The starting design is an antibody Fv modelled against an archaeal translation initiation factor IF2/IF5 domain-containing protein.

Target: MLVIEINDKEYSELLDRAFSKLPTLEAEKSDFVIPTVESMVQGNKTIIRNMAIIADKARRDVSDIARYLSREFGVPTSMEDQRLVLTGKFAQEQLDKEIHKYFETYVICRECHKPDTHLENAGRGMLMLVCEACGARYGLKNY

Starting design: VH: QVQLQQSGPGLVKPSGTLSLTCAVSGASISSDVTYSWVRQSPGRGLEWIGGIRSSGTTKYSPSLKSRVTMSVDQPKNQFSLHLTSVTAADTAVYYCARWDEIRDYWGQGTLVTVSS VL: DIQLTQSPSSLSVSVGDRVTITCRASQAIFDFLAWYQQKPGKAPKLLLYAADDLQSGVPSRFSGSGSGTDFTLTISSLQPEDFATYYCQHDYGIYFFGGGTKVEIK

Predicted complex (target, then binder):
Amino acid sequence: MLVIEINDKEYSELLDRAFSKLPTLEAEKSDFVIPTVESMVQGNKTIIRNMAIIADKARRDVSDIARYLSREFGVPTSMEDQRLVLTGKFAQEQLDKEIHKYFETYVICRECHKPDTHLENAGRGMLMLVCEACGARYGLKNY
Amino acid sequence: QVQLQQSGPGLVKPSGTLSLTCAVSGASISSDVTYSWVRQSPGRGLEWIGGIRSSGTTKYSPSLKSRVTMSVDQPKNQFSLHLTSVTAADTAVYYCARWDEIRDYWGQGTLVTVSS
Amino acid sequence: DIQLTQSPSSLSVSVGDRVTITCRASQAIFDFLAWYQQKPGKAPKLLLYAADDLQSGVPSRFSGSGSGTDFTLTISSLQPEDFATYYCQHDYGIYFFGGGTKVEIK
């Protein structure tokens, strides 16, 4: 077998490709619950009051989730303390839907279904999701 | 405007060392992106030789890694390729490249001929 | 090592034709695939990245599709400036190029 001198990131990618060829391990059922958005409309703004809790559950920076929401809704966002403010009026149901989509796509591992993951910038419009629970690694489109 | 300008000799003797330098203008080489060398010989396509980051971290093509060394000179805003023990099979056009997040910058290409 | 196999190795086509070039990876590479165009005497030019994202300034007649191991570059209506050699590239970790596809005038 050819041995490649690579950094830890490249080595992790090679392991991920090897794991993708193994039979999928049967995932344990997760007790993880995606947080419900707590929001209110105030004039021409929508405020998510529990953004810090959502970010903590995702193990992500609030700014990363804010960037996702800004793109998906096509509006500016800003942080005021631990609250996220979106320009425009959005129903809590719309926000919940997008937050669930964010967790399912960018937080929850598609192999073992656990939320113990992080994202690495992979360049050229790509992210790499790295699962700390099962070791899975896979590419995702950047947001 | 980021531009890459290559320099170095176009003729190298067999068993010698191929040495090329790529000067970067319009961007600082201290940026955390990959600086690469790619070659292309007649009848073969493009072949990635290796890449280096501003930190000095290198990655080399497995087929070439025993003979290749790359380096960054941050004060001169340059990066370099050294390929040792060259043979006629190393005759190729050599390109330097800077691969940004969604942008590629390439040098003008240098034909290096390995001949006695 | 990841091997990228391009098909066909060459094409003879006419202006206005729809051109399809395929690239197969020996292992799953998700969407870490780029496409390059190269004309004689010139450095390669990036056309697409992330399998199907069009680079700025590239005409919309170029499109990409596929994921995982099987990828396709399509030119919907070939123009005279599109006669060139096209390469796919895996662009994460260690970089690999396909063998190229030469698109020639019929």

HC and LC mark the antibody's heavy and light chains, each numbered sequentially. Arg124, on a target loop, is held by both chains, with salt bridges from HC Asp104 and LC Asp91. The LC also covers neighbouring target strands around Met126, Met128 and Lys141. All structures and outcomes here are model predictions, untested by experiment. The baseline is the best design so far.

## Candidate 1

The substitutions are HC threonine 34 to tyrosine, HC glutamate 101 to glutamine and LC aspartate 91 to histidine. HC Thr34 has no steady contact, HC Glu101 meets target Gly123 and Arg124, and LC Asp91 pairs with that arginine. Is a colleague right to expect poorer binding?

Result: Yes, predicted binding is far poorer. No reliable pose emerges, so contacts cannot identify the cause.

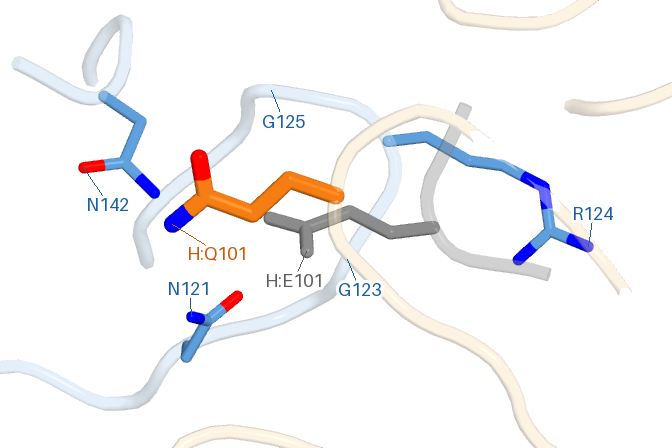
HC glutamate 101 to glutamine near target Gly123 and Arg124, with the old side chain gray, the new orange and the target blue. The close-ups each come from a single predicted structure, whose polar contacts are dashed; the text goes by what most predictions agree on, which may be fewer bonds.

## Candidate 2

Four LC residues change: aspartate 31 to tryptophan, phenylalanine 32 to tyrosine, tyrosine 92 to threonine and glycine 93 to lysine. The first three lie against the target's Met126 and Met128 patch, while the glycine has no lasting contact. Does this candidate hold on more tightly?

Result: Seemingly not; its predicted grip loosens greatly, and its placement is uncertain. Extra bulk at LC 31 and 32 may crowd the patch.

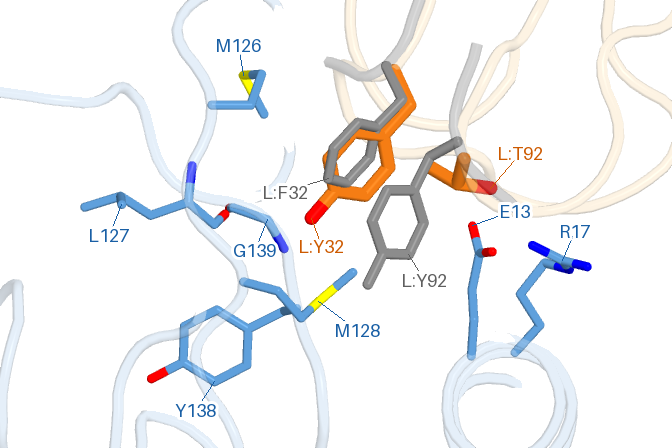
LC phenylalanine 32 to tyrosine and tyrosine 92 to threonine, overlaid on the baseline pose near target Met126 and Met128.

## Candidate 3

HC valine 33 to alanine and lysine 59 to tyrosine alter residues without steady contacts. LC phenylalanine 30 to glycine and tyrosine 92 to glycine remove rings from target Tyr138/Gly139 and Ala122/Met128, respectively. Does this hurt or help?

Result: It hurts predicted binding badly, leaving no settled pose. The glycines plausibly give up packing without offering anything in return.

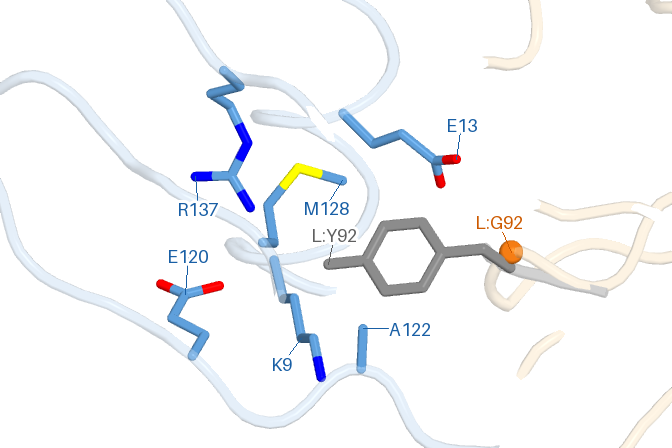
LC tyrosine 92 to glycine, overlaid on the baseline pose near target Ala122 and Met128.

## Candidate 4

This candidate combines HC lysine 59 to arginine, HC tryptophan 99 to threonine and LC tyrosine 49 to valine. The lysine has no regular partner, the tryptophan grazes target Arg124, and the tyrosine rests on Arg124 and Gly125. Would the interaction be helped or hurt?

Result: Hurt, severely, in the model, which cannot place the antibody confidently. Valine may be too short to support the target loop.

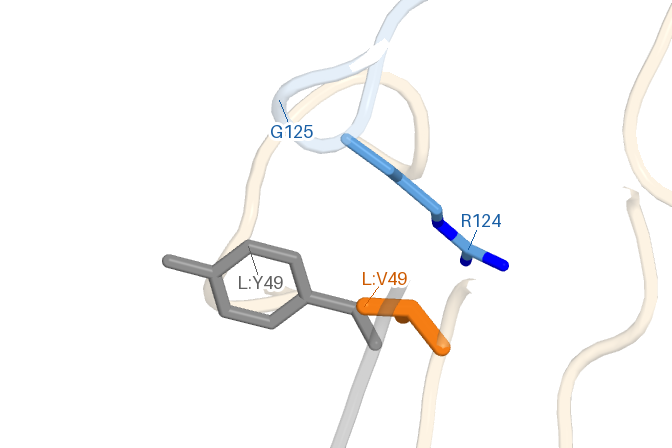
LC tyrosine 49 to valine near target Arg124 and Gly125.

## Candidate 5

HC glutamate 101 to leucine accompanies LC aspartate 31 to tyrosine, phenylalanine 32 to tryptophan and histidine 90 to lysine. The glutamate meets the target's Arg124 loop, the aspartate and phenylalanine share target Met126, and the histidine lacks steady contact. In which direction is binding pushed?

Result: Steeply downward, by prediction, with no dependable pose. Crowding at LC 31 and 32 is again a possible cause.

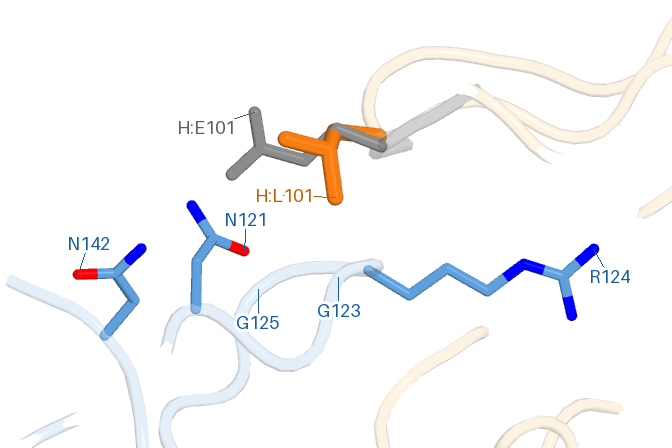
HC glutamate 101 to leucine, overlaid on the baseline pose near target Gly123 and Arg124.

## Candidate 6

Here the substitutions are HC glutamate 101 to glutamine, LC aspartate 31 to alanine and LC aspartate 91 to histidine. HC Glu101 and LC Asp91 engage target Arg124, while LC Asp31 touches target Met126 and Lys141. What is the consequence for engagement?

Result: Probably stronger engagement, according to the model, and this becomes the baseline. The pose shifts. HC Gln101 hydrogen-bonds to target Asn121 and keeps the backbone bond to Arg124. LC His91 gives up the salt bridge but bonds to the target's Ala122 backbone and packs against Arg124 and Met126. LC Ala31 still touches target Met126, HC Trp99 settles against target Arg124, and LC Tyr92 leaves target Ala122.

Neutral side chains may suit this partly hydrophobic surface. Candidate 1 shares two of these substitutions, which suggests that its HC Tyr34 is harmful, that LC Ala31 is needed, or both.

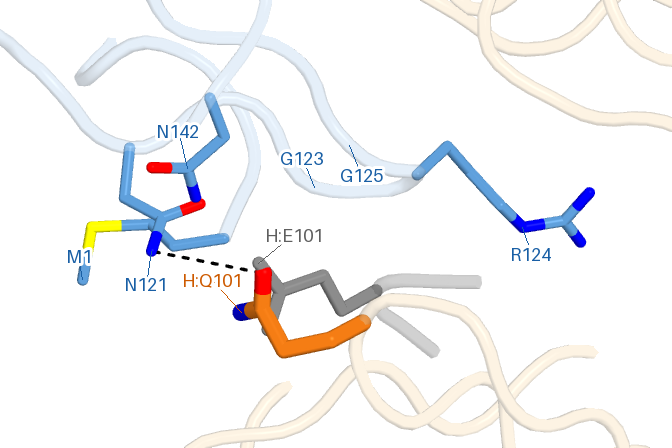
HC glutamate 101 to glutamine near target Asn121 and Arg124.

## Candidate 7

HC aspartate 104 to glutamate and LC aspartate 52 to glycine alter salt-bridge partners of target Arg124 and Lys141, respectively. LC phenylalanine 32 to tryptophan enlarges the ring on the target methionines. Is it true, as a colleague expects, that binding is weaker?

Result: Yes, it is computed to be much weaker, with no clear pose. Glutamate keeps the charge but may overreach, and glycine cannot pair with lysine.

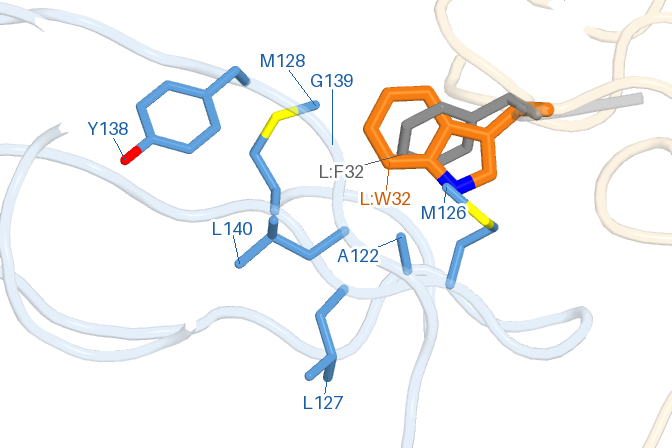
LC phenylalanine 32 to tryptophan, overlaid on the baseline pose near target Met126 and Met128.

## Candidate 8

The substitutions are HC aspartate 32 to glutamate, HC aspartate 104 to glutamate, LC phenylalanine 30 to leucine and LC tyrosine 49 to phenylalanine. HC Asp32 has no stable contact, HC Asp104 and LC Tyr49 flank target Arg124, and LC Phe30 covers target Tyr138 and Gly139. Is the hold tighter?

Result: Seemingly not; the modelled hold is far looser and the pose unresolved. Even conservative substitutions may upset the fit around target Arg124.

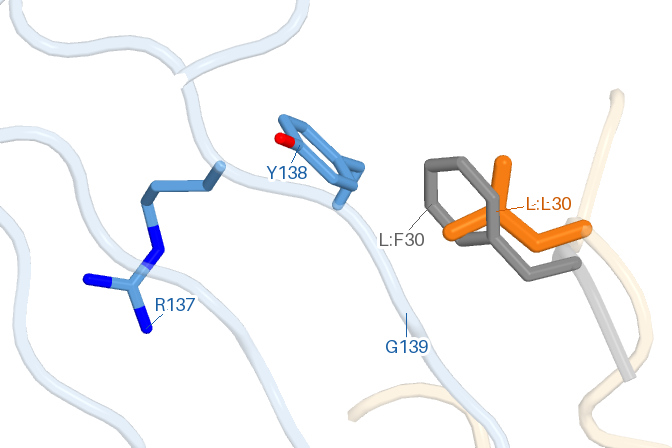
LC phenylalanine 30 to leucine, overlaid on the baseline pose near target Tyr138 and Gly139.

## Candidate 9

HC glutamine 101 to leucine joins LC aspartate 52 to tyrosine and tyrosine 95 to phenylalanine. The glutamine bonds to target Asn121 and Arg124, the aspartate pairs with target Lys141, and LC Tyr95 has no steady partner. Do these substitutions hurt or help?

Result: They hurt predicted binding greatly, and no convincing pose remains. Losing both a side-chain hydrogen bond and a salt bridge could explain it.

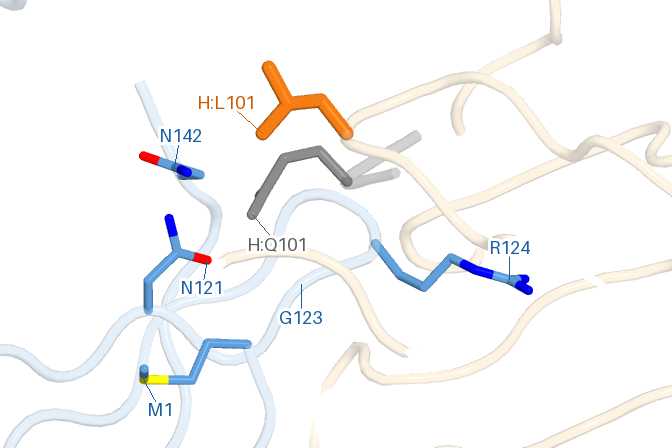
HC glutamine 101 to leucine, overlaid on the baseline pose near target Asn121 and Arg124.

## Candidate 10

HC glutamine 101 to arginine and LC tyrosine 49 to proline change residues touching the target's Arg124 loop. LC aspartate 52 to serine replaces a partner of target Lys141. Would this help or hurt?

Result: Hurt, with a large predicted loss and no secure placement. Adding positive charge and removing negative charge probably suits this basic site poorly, and proline may distort the framework.

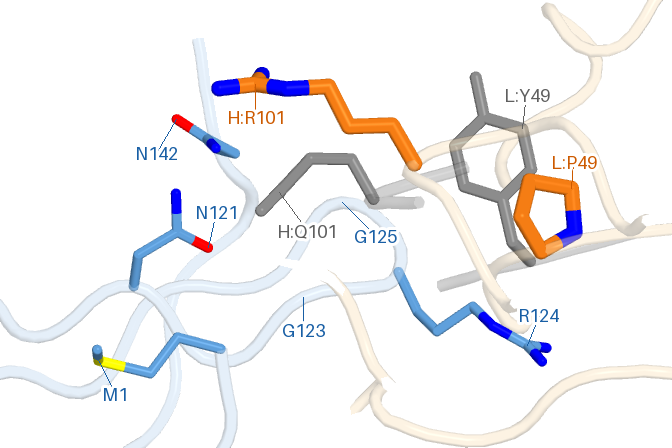
HC glutamine 101 to arginine and LC tyrosine 49 to proline, overlaid on the baseline pose near target Arg124 and Gly125.

## Candidate 11

HC aspartate 32 to phenylalanine and arginine 53 to proline affect residues without lasting contacts. LC phenylalanine 32 to histidine and aspartate 53 to serine affect partners of the target's methionines and Lys141, respectively. Which way does binding move?

Result: Sharply downward in the prediction, without a trustworthy pose. Histidine may be too polar for the methionines, and serine lacks the charge to pair with lysine.

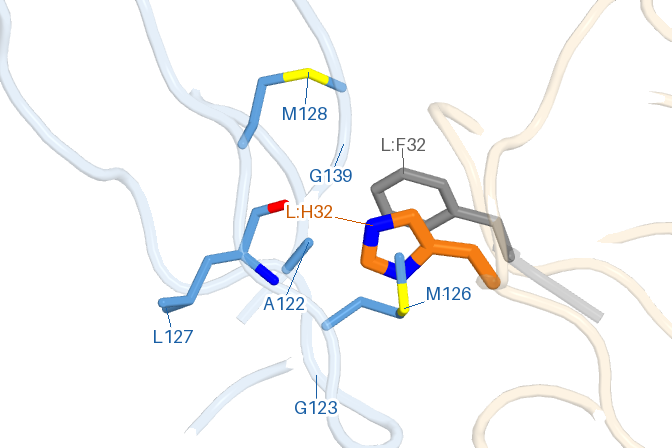
LC phenylalanine 32 to histidine, overlaid on the baseline pose near target Met126 and Met128.

## Candidate 12

HC tryptophan 99 to asparagine and aspartate 104 to asparagine change two partners of target Arg124. LC phenylalanine 30 to tyrosine and aspartate 53 to tyrosine change residues at target Tyr138/Gly139 and Lys141, respectively. What happens to engagement?

Result: Probably much weaker engagement, by the model, which finds no firm pose. The loss of two salt bridges is a likely reason.

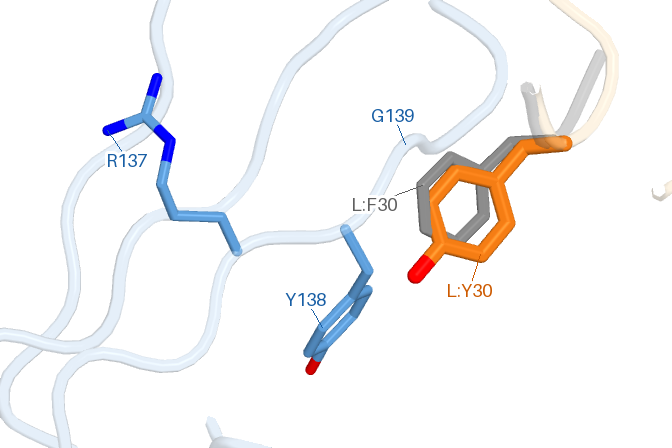
LC phenylalanine 30 to tyrosine, overlaid on the baseline pose near target Tyr138 and Gly139.

## Candidate 13

This candidate has HC serine 31 to glycine, HC tryptophan 99 to isoleucine, LC phenylalanine 30 to aspartate and LC tyrosine 92 to glutamate. The serine has no steady contact, and the three rings lie against target Arg124, Tyr138/Gly139 and Met128, in that order. Is a colleague right to expect poorer binding?

Result: No, it is predicted to bind more strongly and becomes the baseline. LC Asp30 forms a salt bridge with target Arg110 and a hydrogen bond to the Gly139 backbone. LC Glu92 still packs on target Met128, and HC Gly31 has no steady contact. HC Ile99 bonds through its backbone to target Arg124, which LC Leu46 now touches. HC Gln101 loses its bond to target Asn121 and rearranges its backbone bond to Arg124.

Pairing with another positive charge on the target is an attractive explanation, but no substitution is tested alone.

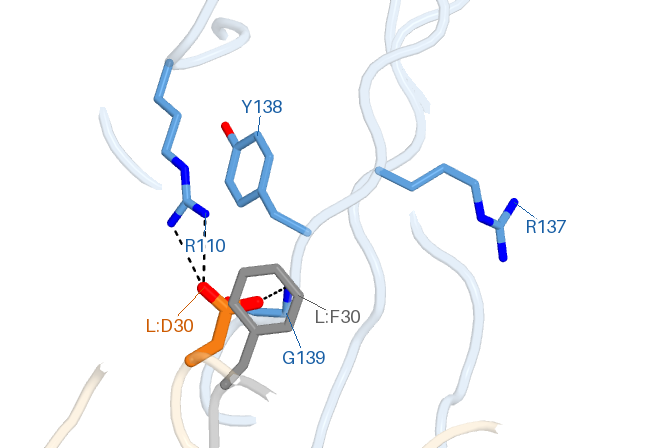
LC phenylalanine 30 to aspartate near target Arg110 and Gly139.

## Candidate 14

HC isoleucine 102 to arginine and aspartate 104 to leucine replace residues contacting target Arg124. LC aspartate 30 to serine and aspartate 53 to alanine replace partners of target Arg110 and Lys141, respectively. Does the antibody grip more tightly?

Result: Seemingly not; its computed grip is far weaker and its position unclear. Three acids are gone, and the new arginine may repel target Arg124.

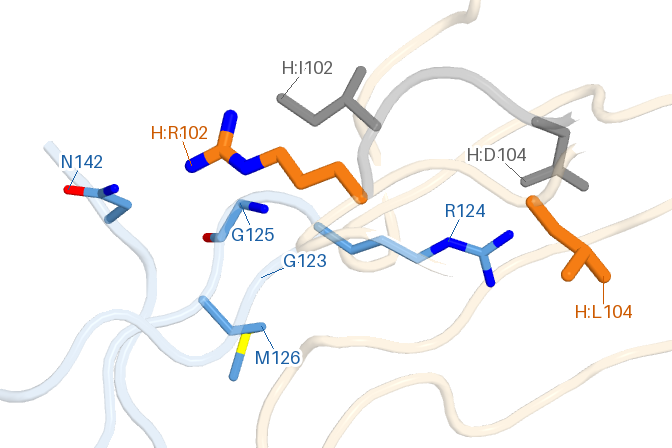
HC isoleucine 102 to arginine and aspartate 104 to leucine, overlaid on the baseline pose near target Arg124.

## Candidate 15

The substitutions are HC aspartate 104 to asparagine, LC aspartate 30 to leucine and LC tyrosine 49 to histidine. The aspartates pair with target Arg124 and Arg110, respectively, and the tyrosine supports the Arg124 loop. Does this hurt or help?

Result: It hurts predicted binding heavily, with no credible pose. Both target arginines lose an acidic partner, which probably contributes.

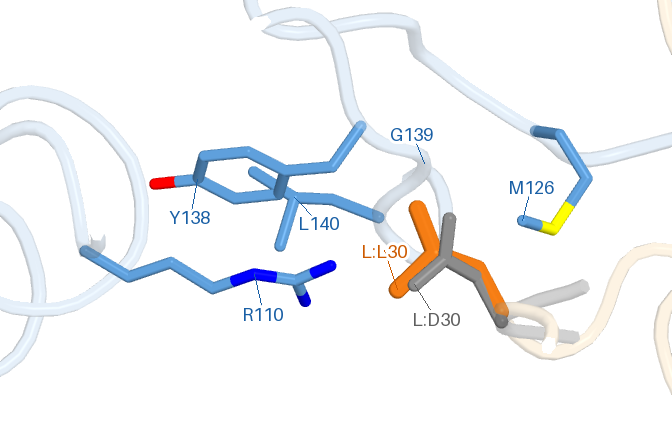
LC aspartate 30 to leucine, overlaid on the baseline pose near target Arg110 and Gly139.

## Candidate 16

HC isoleucine 102 to valine comes with LC aspartate 30 to glycine, alanine 31 to aspartate and histidine 91 to aspartate. The isoleucine and histidine pack against target Arg124, LC Asp30 pairs with target Arg110, and the alanine touches target Met126 and Lys141. Would the interaction be helped or hurt?

Result: Hurt, greatly, in the model, and no pose is well supported. Two acids return while the one facing target Arg110 goes, suggesting that placement matters more than total charge.

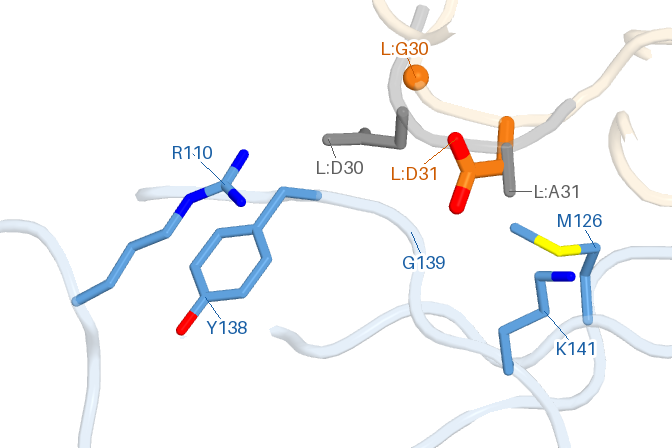
LC alanine 31 to aspartate and aspartate 30 to glycine near target Arg110, Met126 and Lys141.

## What this target wants

The best design is candidate 13, which also carries the substitutions of candidate 6. It is predicted to bind far better than the start, with moderate confidence in its interface.

Final design: VH: QVQLQQSGPGLVKPSGTLSLTCAVSGASISGDVTYSWVRQSPGRGLEWIGGIRSSGTTKYSPSLKSRVTMSVDQPKNQFSLHLTSVTAADTAVYYCARIDQIRDYWGQGTLVTVSS VL: DIQLTQSPSSLSVSVGDRVTITCRASQAIDAFLAWYQQKPGKAPKLLLYAADDLQSGVPSRFSGSGSGTDFTLTISSLQPEDFATYYCQHHEGIYFFGGGTKVEIK

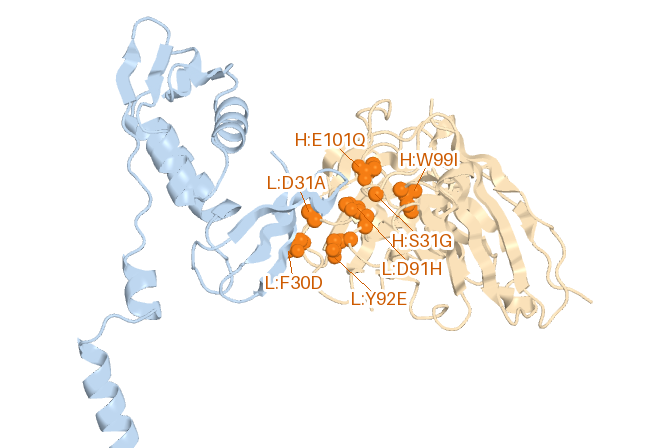
The final complex, with the target pale blue, the binder pale orange and side chains that differ from the start as orange spheres.

The predictions favor enclosing target Arg124 with a short acid at HC Asp104, hydrogen bonds from LC Tyr36, LC Gln89 and the backbones of HC Ile99 and Gln101, and packing from HC Ile102 and LC Leu46, Tyr49 and His91. They also favor acids facing the other positive charges: LC Asp30 for target Arg110, and LC Asp52 and Asp53 for target Lys141. Over the target methionines, they favor a small residue at LC 31 beside phenylalanine at LC 32.

Because substitutions come in groups, these preferences are inferences. The predictions argue against bulk at LC 31, added positive charge near target Arg124, and replacing HC Asp104 or LC Phe32, Tyr49, Asp52 or Asp53, even with a similar side chain.